# Exploring a minibinder against MraZ, change by change

The target is the bacterial transcriptional regulator MraZ.

Target sequence: MEESGLSRGRFRSTTEHVLDAKGRLNFPSRFREVLSEYDSDVLVVVPWGADNLRLYPLVEWEDVEDRVLTEGRGLLKLAAFIRSSFGRATPCRLDKQGRIQLPLELRVQVGLDKNVMVVGMIHHVEIWNKAVWQQGIEESNENFESFQDQLSQMGIF

Starting minibinder: SERRRRIERKKEATREFMEQLLEMMEEAVERIDRGENVKDNLRKAFRLADRFLFLSWLLDDLNAQ

Predicted complex (target, then binder):
Amino acid sequence: MEESGLSRGRFRSTTEHVLDAKGRLNFPSRFREVLSEYDSDVLVVVPWGADNLRLYPLVEWEDVEDRVLTEGRGLLKLAAFIRSSFGRATPCRLDKQGRIQLPLELRVQVGLDKNVMVVGMIHHVEIWNKAVWQQGIEESNENFESFQDQLSQMGIF
Amino acid sequence: SERRRRIERKKEATREFMEQLLEMMEEAVERIDRGENVKDNLRKAFRLADRFLFLSWLLDDLNAQ
Repeated sequence: MEESGLSRGRFRSTTEHVLDAKGRLNFPSRFREVLSEYDSDVLVVVPWGADNLRLYPLVEWEDVEDRVLTEGRGLLKLAAFIRSSFGRATPCRLDKQGRIQLPLELRVQVGLDKNVMVVGMIHHVEIWNKAVWQQGIEESNENFESFQDQLSQMGIF
Repeated sequence: SERRRRIERKKEATREFMEQLLEMMEEAVERIDRGENVKDNLRKAFRLADRFLFLSWLLDDLNAQ
């Protein structure tokens, strides 16, 4: 294969977890398998606004950055957006026991406590406060429906 | 061909929608900078960023056809 070694893993399933006192997550074994397909033990932890943390394999995060830098030049001029997310992106390595320590400042920013939902989003992972998660699903469904309507109206689908 | 014309129309619509999303993001961040509904506007900006990224990936798929 000409694109040597690159295989896009797929994170699926949603599971409930408890962070330890240091904010470490025992990364699900299925997700550790997916990360190994990237030949990596590093996840870039990114606060996504005020609602969740996103965990990206490095190459997936670099793709997001490249798209924002190349196609979204206006976003990079927006200091608040950079300050709250991209400037706080933190590479974190899984330890030998398969745990990842989520930085305290990032956990506070997105309102995590010890009870979290770990959500596979195909090419990245999301971590949500468990108590907020069920309401977040309903809001996400409404936002997705509105986006689909716009795509249809624009002739994109 | 008719198929190529459909693909080109979709590309143009996709780019247009991406520009609209960028404008809406800029408006949300301006409100954040003024201290107006900061948490809500931050949430909106990141929702718009997700839509922008989706369309960016879609545009790659359309360009590959």

Nothing here has been tested at the bench: every structure and every effect on binding is a model's prediction.

## Asp60Ile

The binder's Asp60, on its second helix, forms a salt bridge with the target's Arg67 while sitting near the target's like-charged Glu71. Against the starting sequence, our initial working design, Asp60Ile is predicted to make a far poorer binder.

Isoleucine touches both target residues but cannot pair with a charge, and the binder's Leu53 and Ser56 each lose a contact with Arg67. The salt bridge seems worth more than any relief from repulsion, so Asp60 stays.

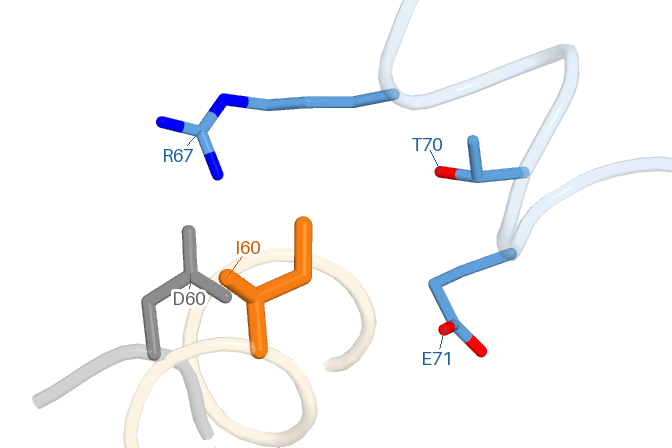
Asp60Ile beside the target's Arg67, Thr70 and Glu71, with the old side chain gray, the new one orange and target residues blue. These views use one predicted model apiece and draw its polar contacts as dashes; a bond that most other predictions lack is treated as absent in the text.

## Leu22Ser/Lys39Tyr

Leu22, on the binder's first helix, rests against the target's Gly72, while Lys39 on the second grazes the target's Ala50. This variant is predicted to bind much worse.

The model cannot place it reliably. Losing leucine's nonpolar bulk may be the problem, but the tyrosine could also contribute.

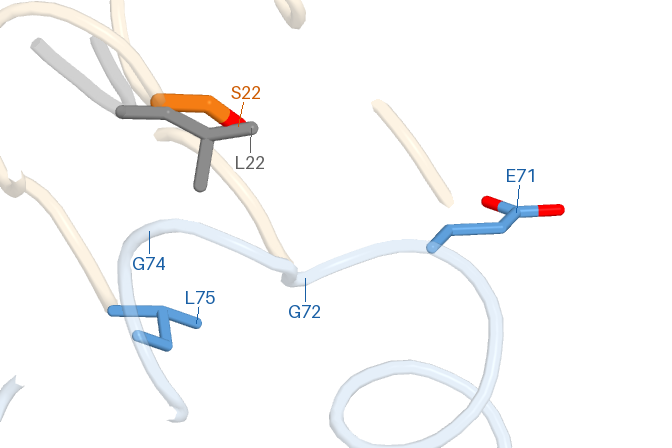
Leu22Ser with the target's Glu71, Gly72, Gly74 and Leu75.

## Arg51Gln

From the second helix, the binder's Arg51 lies against the target's Phe147 and hydrogen bonds to its Gln150 and Asn143 backbone. Placed in the working design, Arg51Gln leaves predicted binding about where it was.

Glutamine keeps only the Phe147 contact, suggesting that the hydrogen bonds add little. The working design is unchanged.

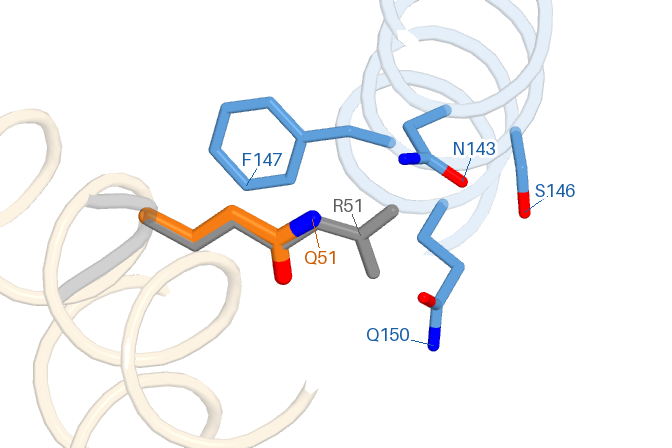
Arg51Gln near the target's Asn143, Ser146, Phe147 and Gln150.

## Lys11Gln

Lys11, on the binder's first helix, makes no lasting contact with MraZ. Lys11Gln is predicted to leave the binder about as good as before.

Glutamine also stays clear of the target, which probably explains the indifference. It is not kept.

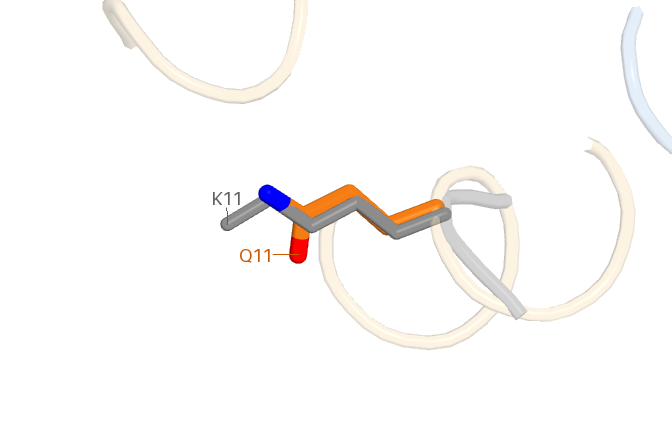
Lys11Gln, with no target residue close enough to draw.

## Ala45Ser

The binder's Ala45, in the second helix, just brushes the target's Phe81. With serine here, the model expects much the same binding.

Serine sits more closely against the ring, but a small polar group likely gains little from an aromatic neighbor. Alanine remains.

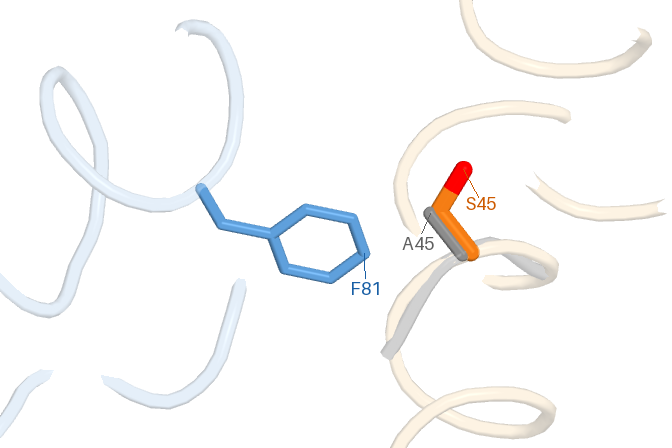
Ala45Ser next to the target's Phe81.

## Glu26Leu

Glu26, on the binder's first helix, has no regular partner on the target. Putting leucine there does not appreciably shift predicted binding.

It skims the target's Leu78, apparently too lightly to bury useful surface, and is set aside.

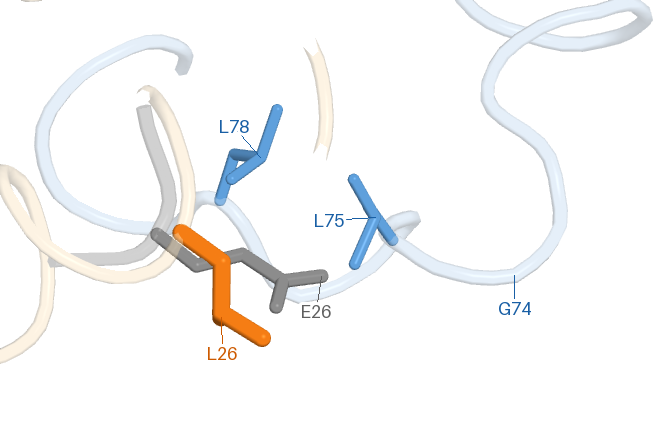
Glu26Leu near the target's Gly74, Leu75 and Leu78.

## Phe46Met/Asp50Met

On the binder's second helix, Phe46 nestles against the target's Trp48, Gly49, Phe81 and Ser85. A turn away, Asp50 touches and hydrogen bonds to that tryptophan and forms a salt bridge with the target's Arg54. Against the working design, Phe46Met/Asp50Met is predicted to be a far poorer binder.

No trustworthy complex emerges. Methionine offers neither a flat ring nor a charge, and either loss could be responsible.

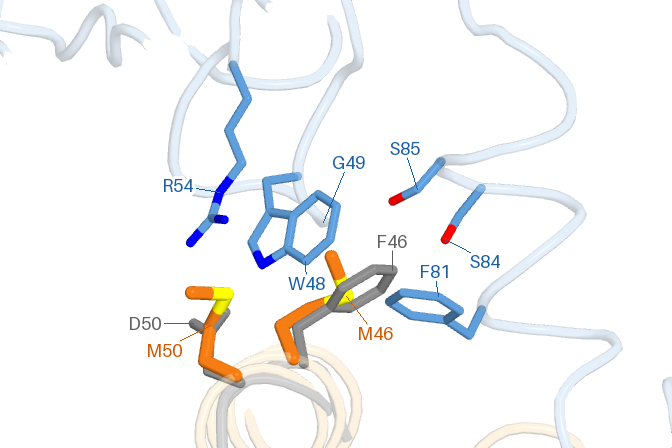
Phe46Met/Asp50Met among the target's Trp48, Gly49, Arg54, Phe81, Ser84 and Ser85.

## Lys10Thr/Asp50Ile

The binder's Lys10, on the first helix, lightly touches the target's Gly155 and Ile156, while Asp50 engages the target's Trp48 and Arg54. This variant, by the model's estimate, binds much worse.

Its position on MraZ is uncertain. Asp50 is the likelier cause, since isoleucine cannot replace its polar bonds, though neither change is tested alone.

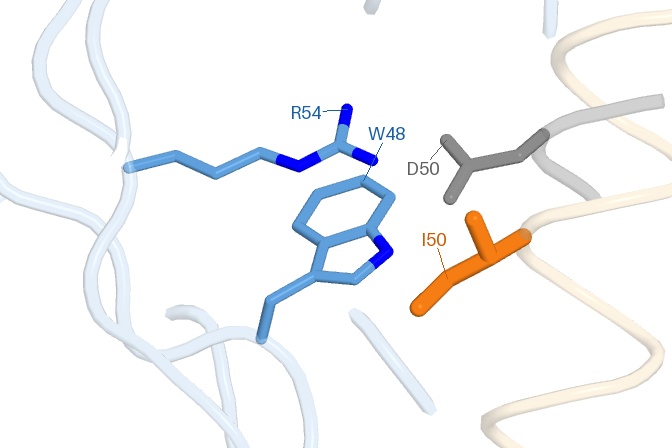
Asp50Ile beside the target's Trp48 and Arg54.

## Glu12Arg/Ala49Ile

Glu12, on the binder's first helix, has no consistent target contact, and Ala49 on the second meets the target's Phe81. Together, Glu12Arg/Ala49Ile shifts predicted binding favorably.

Arg12 finds no partner, but Ile49 reaches the target's Trp48 as well as Phe81. Elsewhere, the binder's Leu58 meets the target's Phe157, and its Trp57 loses a hydrogen bond to the target's Asp63. Filling space between aromatic rings is a plausible explanation, although the pair shares the credit. Both changes enter the working design.

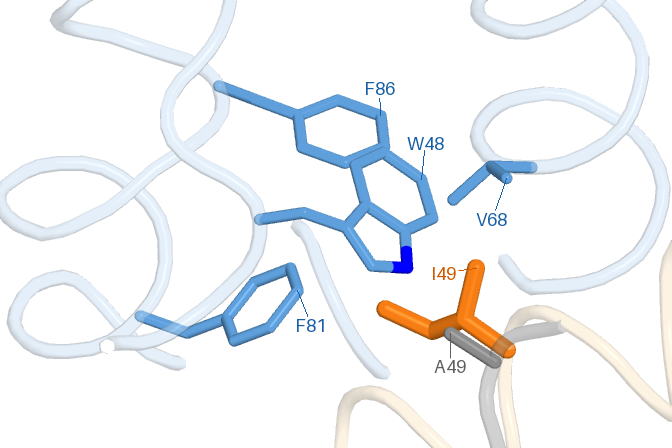
Ala49Ile among the target's Trp48, Val68, Phe81 and Phe86.

## Arg43Lys/Arg47Leu

On the binder's second helix, Arg43 forms a salt bridge with the target's Asp51, and Arg47 leans on the target's Asn143. Arg43Lys/Arg47Leu is predicted to give an essentially equivalent binder.

Lysine pairs with the target's Glu139 instead, and leucine maintains the Asn143 contact. These look like even trades, and neither is adopted.

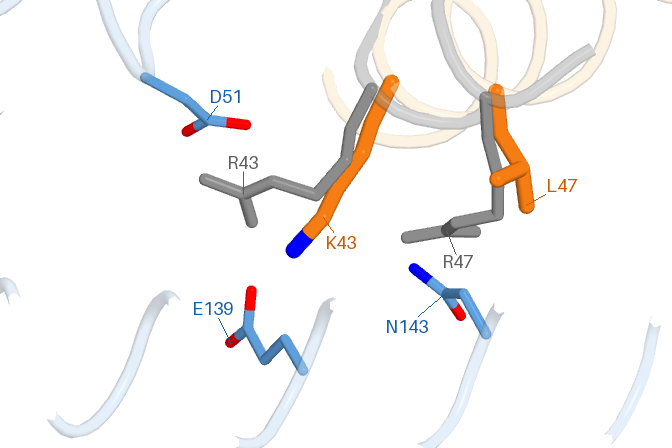
Arg43Lys/Arg47Leu with the target's Asp51, Glu139 and Asn143.

## Ile49Ala/Leu53Lys

The binder's Ile49 touches the target's Trp48 and Phe81. One helical turn along, Leu53 lies against the target's Val64 and Arg67. The forecast for this variant is far weaker binding.

The model settles on no convincing arrangement. The starting design accommodated Ala49, so suspicion falls on Lys53, which would put a positive charge beside a valine and an arginine.

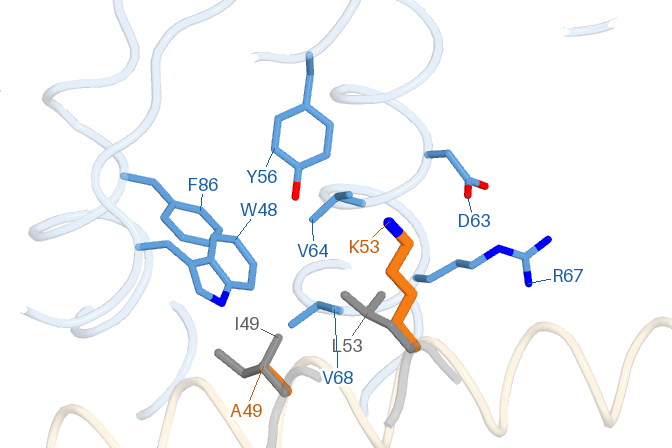
Ile49Ala/Leu53Lys with the target's Trp48, Tyr56, Asp63, Val64, Arg67, Val68 and Phe86.

## Arg51Gln/Trp57Arg

The binder's Arg51 contacts the target's Asn143, Phe147 and Gln150, while Trp57, further along the second helix, now only grazes the target's Arg8 and Arg67. In the working design, Arg51Gln/Trp57Arg moves predicted binding in a favorable direction.

Gln51 again retains just Phe147. Arg57 forms a salt bridge with the target's Asp63 and lies along Arg67, despite the like charges of Arg67 and Arg8. The binder's Phe54 also gains contact with the target's Leu151. Since Arg51Gln alone looked neutral earlier, the new salt bridge is the likelier source of the gain. Both changes carry forward.

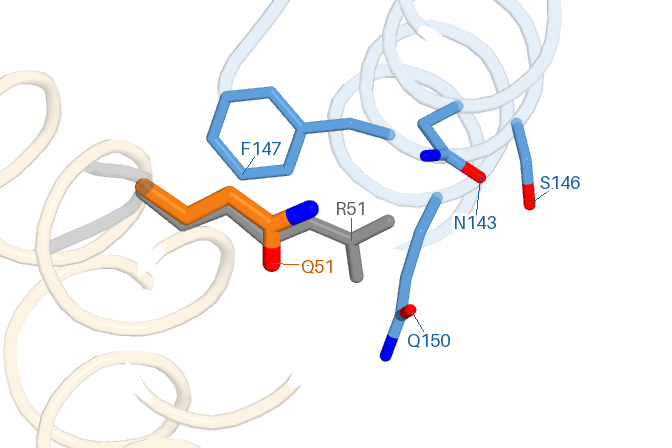
Arg51Gln near the target's Asn143, Ser146, Phe147 and Gln150.

## Asp50Met/Leu55Lys

The binder's Asp50 still bonds to the target's Trp48 and Arg54, and Leu55, on the same helix, sits against the target's Phe147. Asp50Met/Leu55Lys is predicted to leave the binder much poorer.

There is no dependable structure to inspect. The pair removes a charge from a polar site and adds one at a greasy site, and either mismatch could be costly.

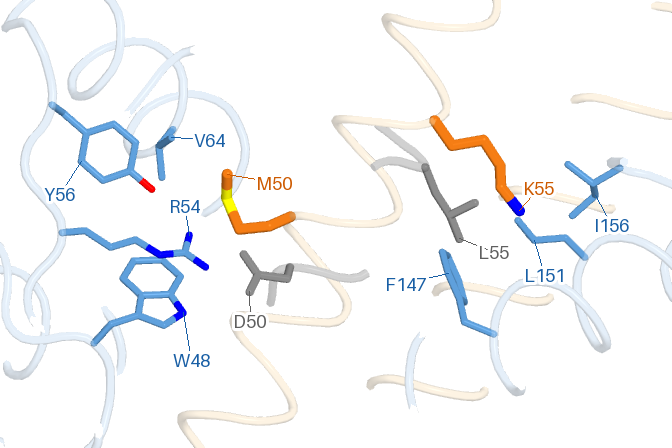
Asp50Met/Leu55Lys overlaid on the earlier design's pose, with the target's Trp48, Arg54, Tyr56, Val64, Phe147, Leu151 and Ile156.

## Phe52Asn

Phe52, on the binder's second helix, rests against the target's Glu71. With asparagine in its place, the model expects far worse binding.

The variant cannot be positioned with confidence. A short polar side chain probably cannot cover the ring's surface, and asparagine also suits helices poorly.

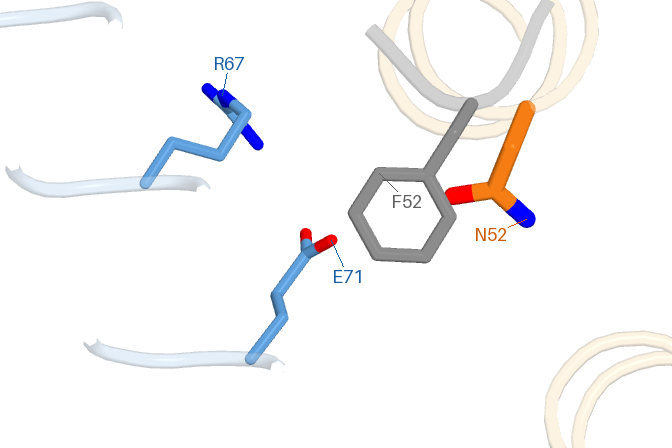
Phe52Asn beside the target's Arg67 and Glu71.

## Thr14Leu/Arg57Ala

Thr14, on the binder's first helix, brushes the target's Ile156, while Arg57 pairs with the target's Asp63 and lies along its Arg67. Placed in the working design, Thr14Leu/Arg57Ala shifts predicted binding unfavorably.

Leu14 makes firmer contact with Ile156, but Ala57 loses the salt bridge and hardly reaches Arg67. That loss may outweigh whatever leucine adds.

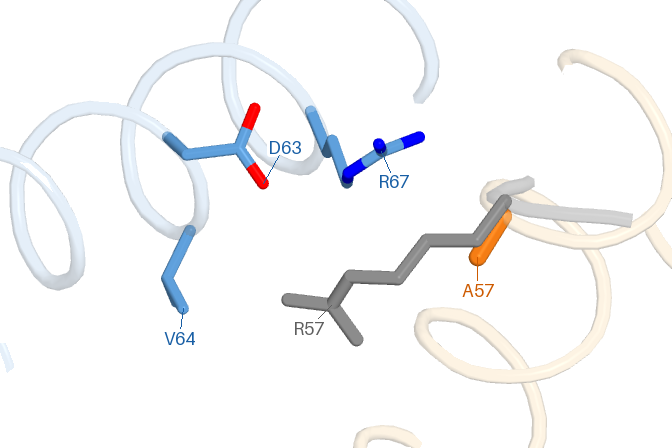
Arg57Ala with the target's Asp63, Val64 and Arg67.

## Arg57Gln

Here only the binder's Arg57, partner of the target's Asp63, changes. Against the working design, Arg57Gln is predicted to be a poorer binder.

Glutamine touches and hydrogen bonds to the target's Arg67 but cannot form the salt bridge. Alongside the tryptophan and alanine results, this suggests that positive charge matters here, so Arg57 stays.

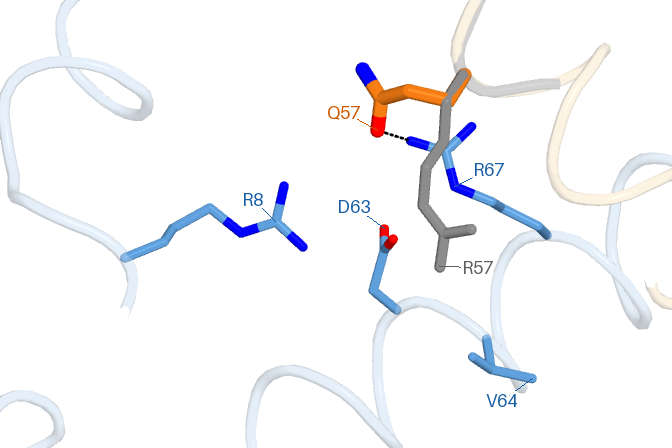
Arg57Gln among the target's Arg8, Asp63, Val64 and Arg67.

## Phe52Tyr

This change adds a hydroxyl to the binder's Phe52, the ring beside the target's Glu71. The variant is expected to bind about the same.

Tyrosine hydrogen bonds to the Glu71 backbone, to no clear benefit. Compared with asparagine, it suggests that the ring is what counts. Phenylalanine is retained.

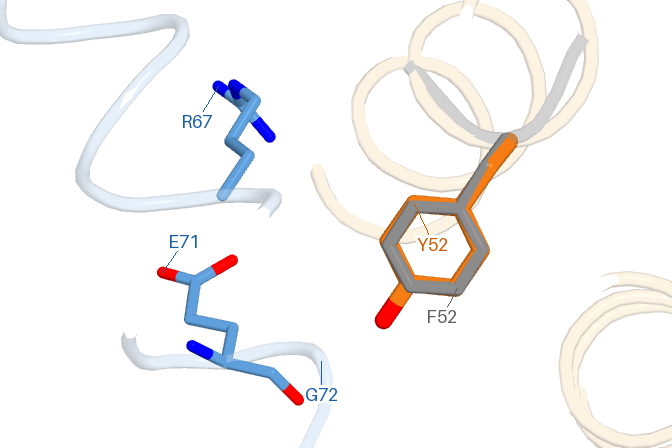
Phe52Tyr near the target's Arg67, Glu71 and Gly72.

## Phe46Met/Leu55Glu

The binder's Phe46 contacts the target's Trp48, Gly49 and Phe81, and Leu55 contacts the target's Phe147. Phe46Met/Leu55Glu sends predicted binding sharply downward.

No reliable complex results. Each change disturbs a nonpolar contact, and both positions have appeared in other unfavorable pairs, so their effects cannot be separated.

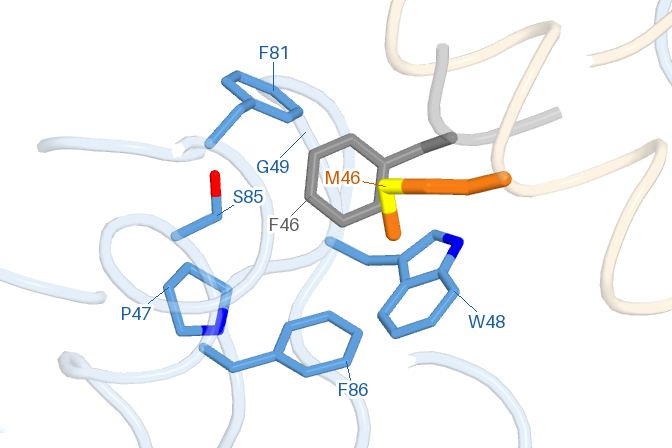
Phe46Met overlaid on the earlier design's pose, with the target's Pro47, Trp48, Gly49, Phe81, Ser85 and Phe86.

## Gln20Met

Gln20, on the binder's first helix, lightly touches the target's Gln150 and Met154. Against the working design, Gln20Met is predicted to make a better binder.

Methionine itself only grazes Gln150, so its own contacts do not explain the gain. Further along, the binder's Glu26 gains a hydrogen bond to the target's Leu78 backbone, and its Val29 meets the target's Lys77, perhaps because the helix settles differently. The change is kept.

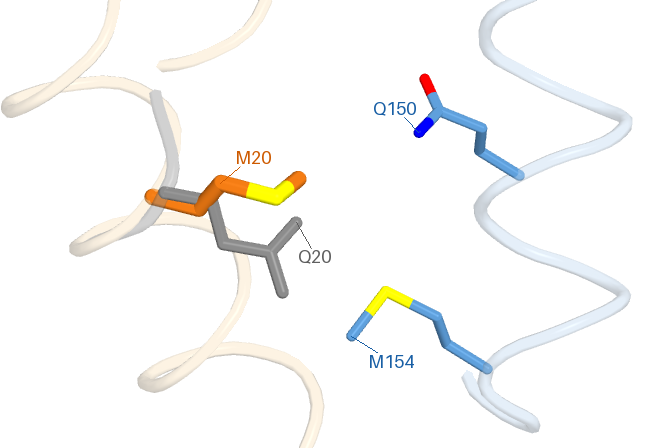
Gln20Met near the target's Gln150 and Met154.

## The resulting design

The best design overall carries Glu12Arg/Gln20Met/Ala49Ile/Arg51Gln/Trp57Arg. It is predicted to bind far better than the start, with a confidently modelled interface.

Final sequence: SERRRRIERKKRATREFMEMLLEMMEEAVERIDRGENVKDNLRKAFRLIDQFLFLSRLLDDLNAQ

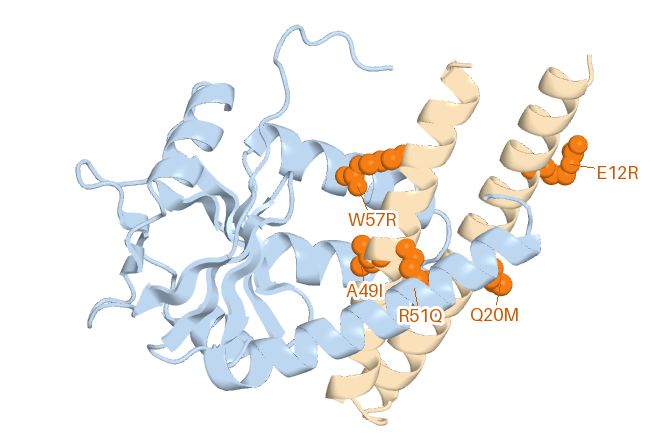
The final complex, with MraZ pale blue, the binder pale orange and side chains that differ from the start as orange spheres.

## What MraZ wants from a binder

The predictions favor a second helix that combines nonpolar bulk with well-placed charges. On the binder, that means an aromatic ring at 52 and probably at 46, isoleucine at 49 against the target's Trp48, and leucines at 53 and 55. The binder's Phe17 and Phe54 also cover the target's Phe147 and Leu151, though neither was varied.

The favored charges are binder Asp60 for target Arg67, binder Arg57 for target Asp63, and binder Asp50 for target Arg54 and Trp48. The evidence is most direct at binder positions 52, 57 and 60, which were changed alone. Methionine is favored at 20 for unclear reasons, while 11, 26, 43, 45, 47 and 51 tolerate the substitutions tried.

The model's results argue against removing those three salt bridges, putting charges at binder positions 53 or 55, or swapping the large nonpolar residues at 52 and possibly 22 for small polar ones.